Engineer: The target is a bacterial YdhG-like domain-containing protein: MKEETIETYIQKFPENIQEILKRVREIILSCNTELEETIKYGIPTFILHGNLVHFAAYKKHLGFYPDPSGVEAFKDKLEGYTISKGGIQFLYTESIPYDLIAEITLFRVKENIEKAQKKSV

The starting binder is a nanobody: DVQLQESGGGSVQAGGSLTLSCTASGLIFSIPLMGWYRQAPGKERELIATINDGGITEYKDSVQGRFIITRDNTGDNTKSTVTLQMNRLKPEDTAVYYCNTQDPDFETDTWGQGTRVTVSS

Backbone model:
Amino acid sequence: MKEETIETYIQKFPENIQEILKRVREIILSCNTELEETIKYGIPTFILHGNLVHFAAYKKHLGFYPDPSGVEAFKDKLEGYTISKGGIQFLYTESIPYDLIAEITLFRVKENIEKAQKKSV
Amino acid sequence: DVQLQESGGGSVQAGGSLTLSCTASGLIFSIPLMGWYRQAPGKERELIATINDGGITEYKDSVQGRFIITRDNTGDNTKSTVTLQMNRLKPEDTAVYYCNTQDPDFETDTWGQGTRVTVSS
Repeated sequence: MKEETIETYIQKFPENIQEILKRVREIILSCNTELEETIKYGIPTFILHGNLVHFAAYKKHLGFYPDPSGVEAFKDKLEGYTISKGGIQFLYTESIPYDLIAEITLFRVKENIEKAQKKSV
Repeated sequence: DVQLQESGGGSVQAGGSLTLSCTASGLIFSIPLMGWYRQAPGKERELIATINDGGITEYKDSVQGRFIITRDNTGDNTKSTVTLQMNRLKPEDTAVYYCNTQDPDFETDTWGQGTRVTVSS
């Protein structure tokens, strides 16, 4: 089995979807300079003191997985979207809310940093 | 709360065929990646085939061309069934076969109980 990267993952999709995925990737990376990129659960995964966020391309929507804490913290801004405990669906036929993705990612960055700092006390 | 139900398996002479089936239920979102692992006595569990939500497959070299993984998702995405068609079986294929799902929503792996396949010469 070949080892997959976020780049090889994105390349599997149609070009219009690739442009969305590349933009989501760059937005997430811009939230903190120390993020690591990997593949977990078969999808793009970002690491900062543990798992931070994931995203996945589906046939009709982008899946964004900021952990249950990220979904709960932004529950009011997520009205109108389909959500699960740890995931959010963004339809390709609607505008992808890149600013909201950035907000949720920054929340998760802060959360993971704070949890890591508690261990040093 | 993903649940896996495996079926199939058994004993077959070398050159024969078997079909394994695995249904994942209790899904909220579609699972991005499902797959089959196997474990021969005294050996490590090895990944042999994967299939993503869109039907993109990957195979371990030792089964490429002999095994075919397919996937069917229900229209509401609450269940997914993967099937492993195993052709031209060899004694070296004797193992316990495990269905696996990787769920980014809860960041968990779910494993089937295992299905024994015995290939006699």

How does it sit?

Analyst: All structures and binding effects here come from a predictive model, not from laboratory measurement. Numbering is sequential along each chain, and residues are the binder's unless marked as the target's.

In CDR3, P104 rests against target Y41, I43 and Y65, while Q102, D105 and E107 supply hydrogen bonds. In CDR1, F29 lies across target Y65 and the segment around S84, and S30 meets target Y58. In CDR2, E58 forms a salt bridge with target K12. This design is our first template, the running best that each round modifies.

Engineer: The first round combines T50M and P104F. T50 touches target M1, and P104 has that nonpolar patch. What happens?

Analyst: The variant underperforms badly in silico and cannot be placed reliably. Phenylalanine may be too bulky for the proline's site, but either mutation could be responsible.

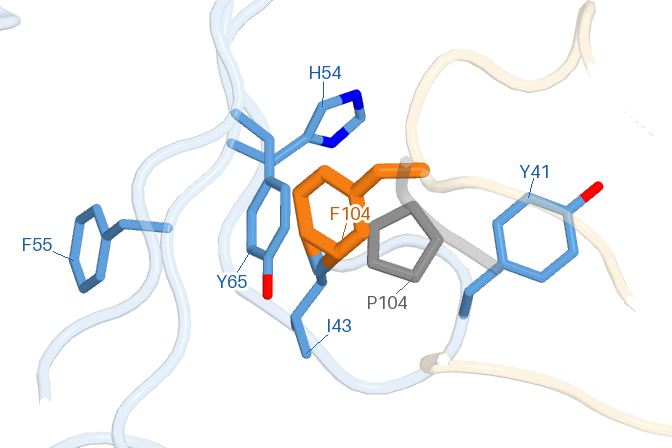
P104F beside target Y41, I43 and Y65, with the old side chain gray, the new one orange and target residues blue. Here and below, any dashes link polar atoms that lie close in one sampled model; only those that persist from model to model count as bonds in the text.

Engineer: What about Q102E with D105V? Q102 hydrogen-bonds to the backbone of target Y41, and D105 to target S84 and the G86 backbone.

Analyst: Predicted binding is greatly reduced, and the pose is uncertain. Glutamate lacks glutamine's amide donor and valine's side chain cannot hydrogen-bond, so both anchors may be lost.

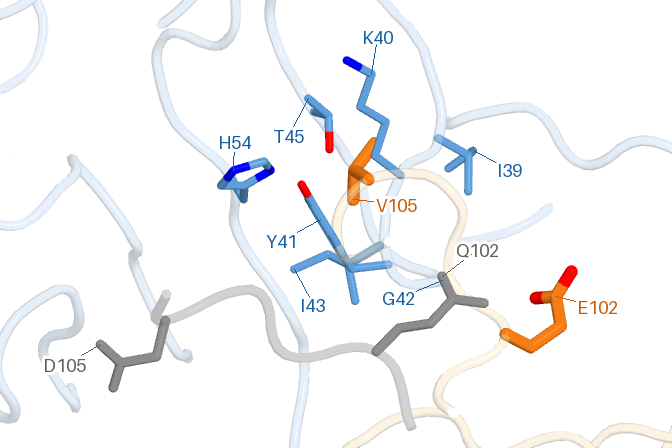
D105V and Q102E overlaid on the earlier pose, near target Y41, G42 and I43.

Engineer: Next come I28T and G54P. I28 grazes target S84, and G54 has no stable contact.

Analyst: This pair is superior by the score and becomes the template. T28 still only grazes target S84, but P54 rests on target Y58, and D53 gains a hydrogen bond to the backbone of target K59. Proline may add surface and steady CDR2, though its effect is not isolated.

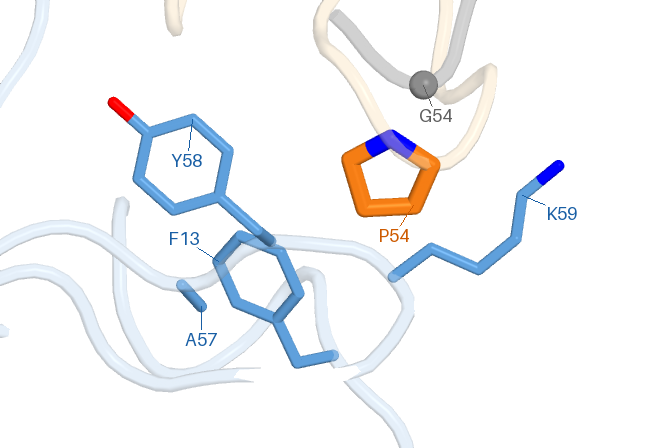
G54P with target F13, A57, Y58 and K59.

Engineer: And T50V with F106L? The old residues just brush target M1 and K85, respectively.

Analyst: Predicted binding is essentially unchanged, so the template stays. V50 remains marginal, while L106 settles against target K85, E58 against target M1 and P104 against target H54. These added contacts apparently count for little.

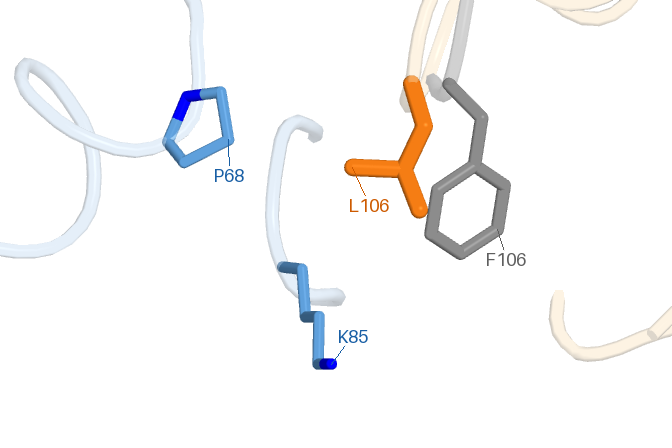
F106L beside target P68 and K85.

Engineer: P54L and P104D replace the prolines lying on target Y58 and on the patch around target I43. How do they fare?

Analyst: They are far inferior by the score, with no dependable pose. Burying a charge on a nonpolar patch is probably costly, and both loops may lose rigidity.

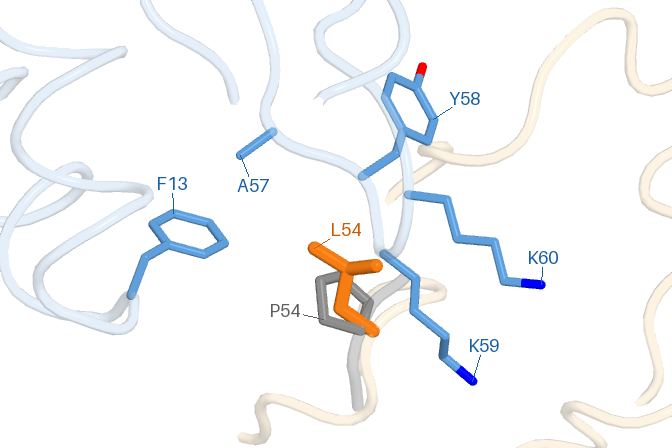
P54L overlaid on the earlier pose, near target F13, Y58 and K59.

Engineer: Now E58M and Y59M. E58 pairs with target K12 but sits near the like charge of target E4, and Y59 skims target M1.

Analyst: The combination is computed to be highly unfavorable. M58 lies against target M1 without the salt bridge, M59 stays peripheral, and F29 leaves target Y65. The lost charge may matter, or the tyrosine may support the nanobody's own structure.

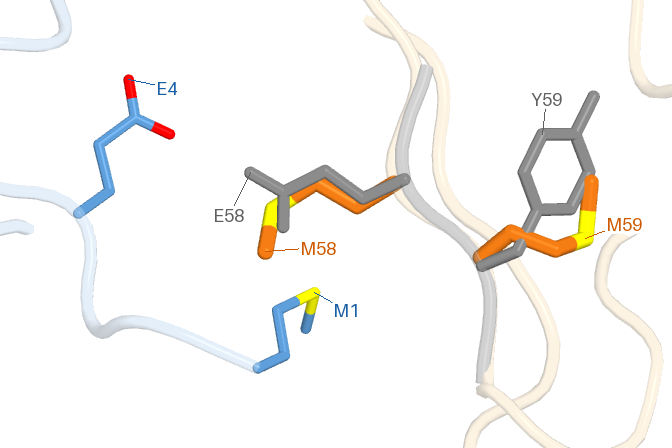
E58M and Y59M near target M1 and E4, with the old binder overlaid on the new pose.

Engineer: What of E58D with D105E? These alter the partner of target K12 and the acid bonded to target S84 and G86.

Analyst: Predicted binding is improved, and both enter the template. D58 trades the salt bridge for contact with target M1 and avoids target E4. E105 keeps the aspartate's bonds and adds one to the backbone of target K85, suggesting that longer reach suits this loop. Elsewhere, P104 meets target H54, F106 meets target K85, F29 leaves target Y65, and E107 is no longer close to target D67.

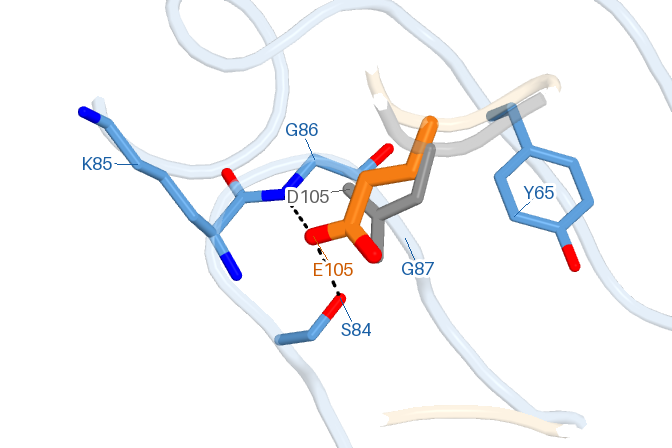
D105E with target Y65, S84, K85 and G86.

Engineer: Then P54A and E105D change the proline on target Y58 and that glutamate on the target loop.

Analyst: The variant underperforms in silico. A54 loses hold of target Y58, D105 misses the target K85 backbone, and E107 again approaches target D67. This fits a benefit from proline, glutamate or both.

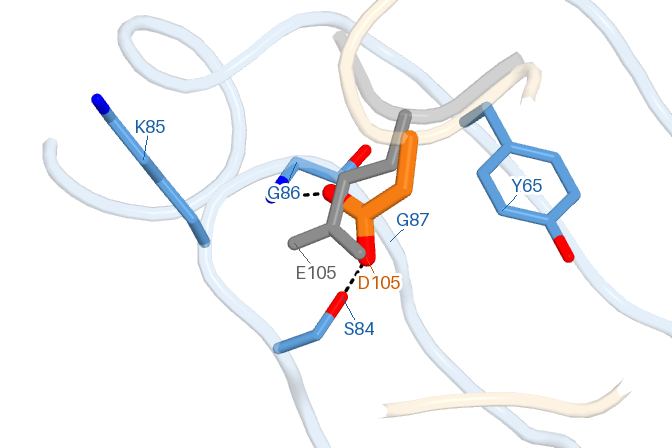
E105D beside target Y65 and the S84 to G87 segment.

Engineer: How about D53E and D58V? D53 touches target Y58 and bonds to the target K59 backbone, while D58 contacts target M1.

Analyst: They are about level by the score and are not kept. E53 preserves the bond and leans on target K59, and V58 still meets target M1. Position 58 appears not to require a charge here.

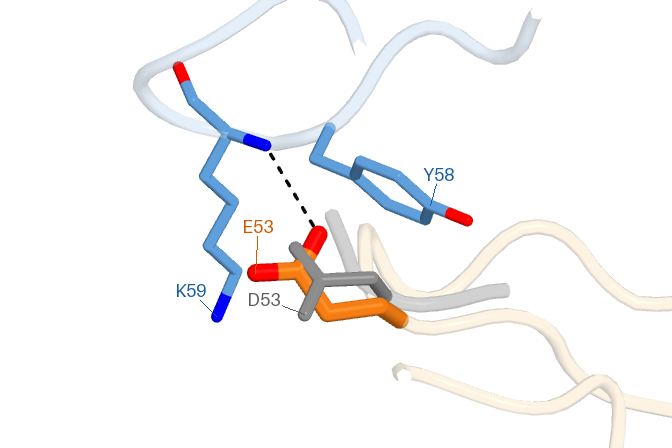
D53E with target Y58 and K59.

Engineer: Next are F29Y and D109E. F29 now covers target T82 to S84 and G87 to Q89, while D109 has no lasting contact.

Analyst: Predicted binding hardly changes, and the template stands. Y29 shifts onto target Y65, and E109 stays unengaged. An aromatic ring may have alternative resting places here.

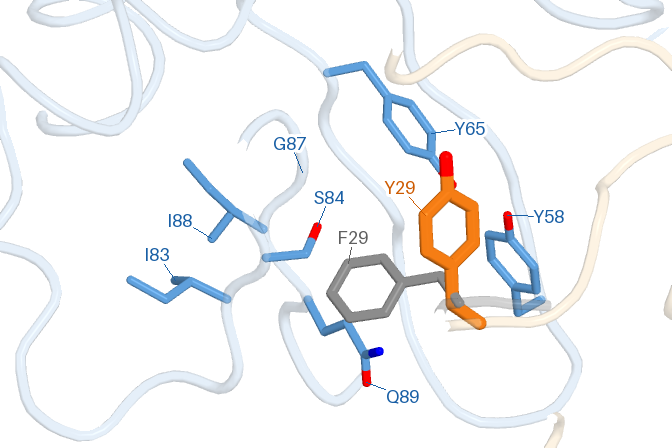
F29Y among target Y65, I83, S84 and Q89.

Engineer: And Y59R with E107L? Y59 grazes target M1, while E107 lies on target Y41 and hydrogen-bonds to target N51 and H54.

Analyst: This variant is much inferior by the score. R59 remains marginal, and L107 touches target Y41 and H54 without hydrogen bonds. Losing those bonds is a plausible cost, but so is replacing Y59.

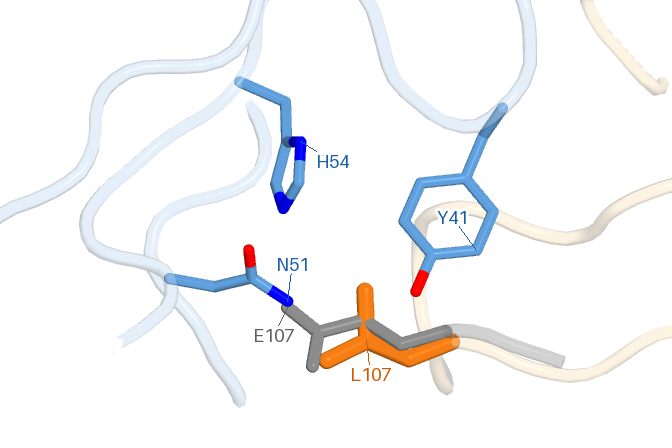
E107L with target Y41, N51 and H54.

Engineer: What follows from L33T and E105V? L33 touches target G42, and E105 bonds to target S84, K85 and G86.

Analyst: Predicted binding is reduced. T33 disengages, and V105 rests on target Y65 and G86 without bonding. Q102 loses its bond to target Y41, while F29 and S30 find new ones to target Q89 and H61. The rearrangement apparently cannot replace the lost anchors.

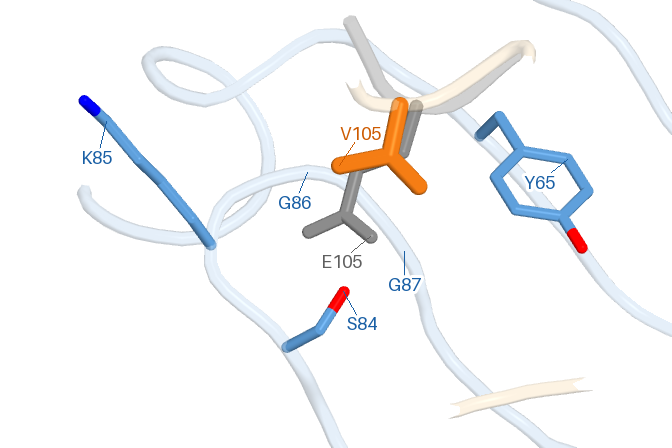
E105V near target Y65, S84, K85 and G86.

Engineer: Y59L and E105F alter the light contact with target M1 and the same loop bonds. What is the result?

Analyst: They are computed to be strongly unfavorable, and no trustworthy pose emerges. A phenyl ring cannot reproduce glutamate's hydrogen bonds and may crowd the loop, though Y59L could contribute.

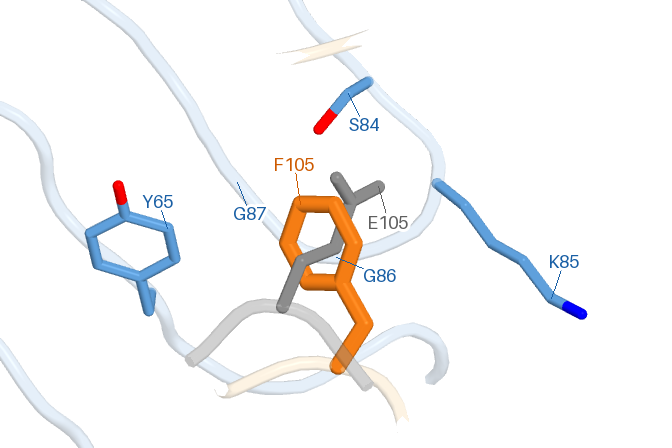
E105F beside target Y65 and S84 to G87.

Engineer: Consider F29I and Y59P, replacing the ring lying by target I83 and Q89 and the tyrosine skimming target M1.

Analyst: The pair underperforms severely in silico. I29 moves to target Y65, and L47, D58 and P59 are all detached from target M1. Proline may distort the strand following the CDR2 turn, but the share due to F29I is unknown.

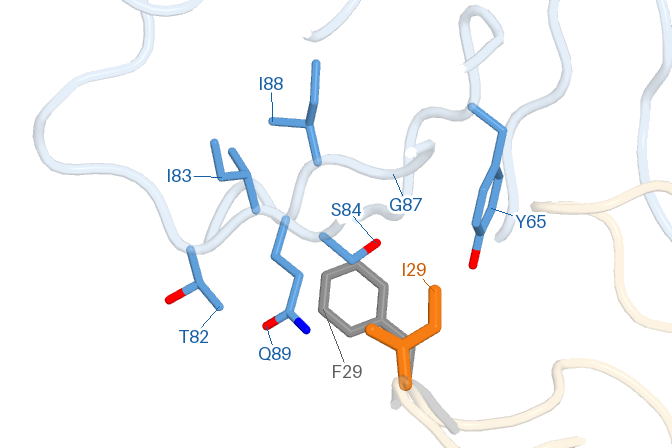
F29I among target Y65, T82, I83 and Q89.

Engineer: What about I31L and E107K? I31 has no persistent contact, and E107 bonds to target N51 and H54.

Analyst: The variant outperforms the template in silico and replaces it. L31 only brushes target Y58. K107 gives up target N51, lies along target Y41 and H54, keeps a hydrogen bond to that histidine and forms a salt bridge with target D67. Complementing that acid is the likely gain, although I31L is not separated out.

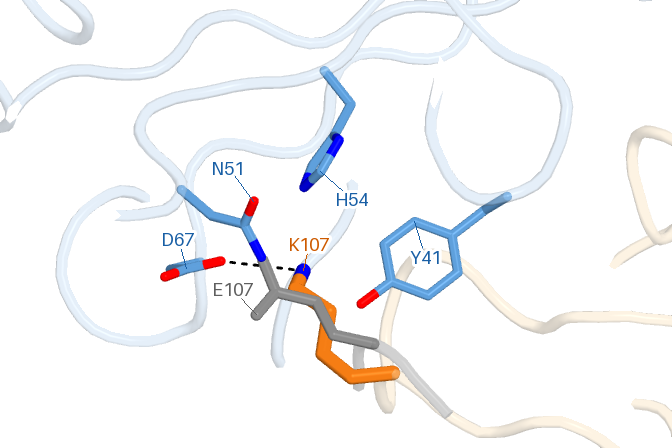
E107K with target Y41, N51, H54 and D67.

Engineer: And D58S with E105S? D58 rests on target M1, and E105 touches target Y65 while bonding to the neighboring target loop.

Analyst: Predicted binding is sharply reduced. S58 scarcely reaches target M1. S105 still bonds to target S84 but loses target Y65 and the backbone bonds, so serine is probably too short there.

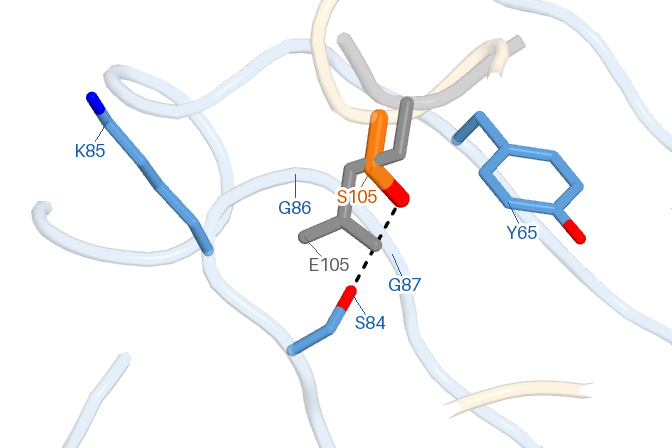
E105S near target Y65, S84, K85 and G86.

Engineer: Which design is best overall?

Analyst: The one carrying I28T, I31L, G54P, E58D, D105E and E107K. It is far superior to the start by the score, with a confidently predicted interface: DVQLQESGGGSVQAGGSLTLSCTASGLTFSLPLMGWYRQAPGKERELIATINDPGITDYKDSVQGRFIITRDNTGDNTKSTVTLQMNRLKPEDTAVYYCNTQDPEFKTDTWGQGTRVTVSS

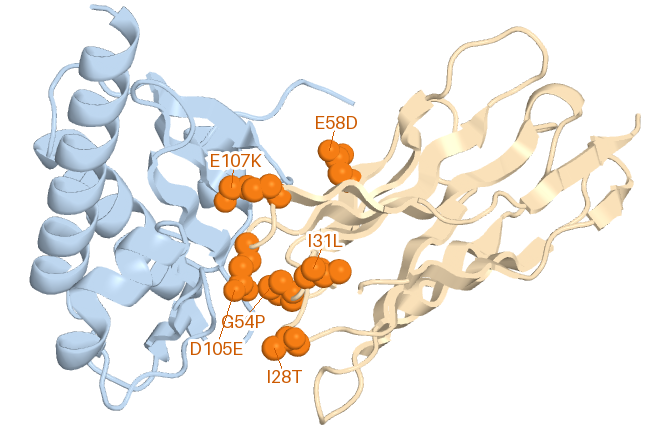
The final complex, with the target pale blue, the binder pale orange and side chains differing from the start as orange spheres.

Engineer: So what does this target want from a binder?

Analyst: The mutations come in pairs, so individual preferences are inferences. In CDR3, the predictions favor glutamate at 105 to reach the target's S84 to G86 loop, and lysine at 107 to engage target H54 and D67. They also favor keeping a compact proline at 104 on target Y41, I43 and Y65, and a hydrogen-bonding glutamine at 102. Around that core, they favor proline at 54 on target Y58, an acid at 53 for the target K59 backbone, and an aromatic ring at 29. Position 58 accepts aspartate or valine.

They argue against short or nonpolar side chains at 105, bulk or charge at 104, and leucine at 107. Y59 is best left alone too: every variant replacing it is computed to be much poorer, although its slight target contact does not explain why.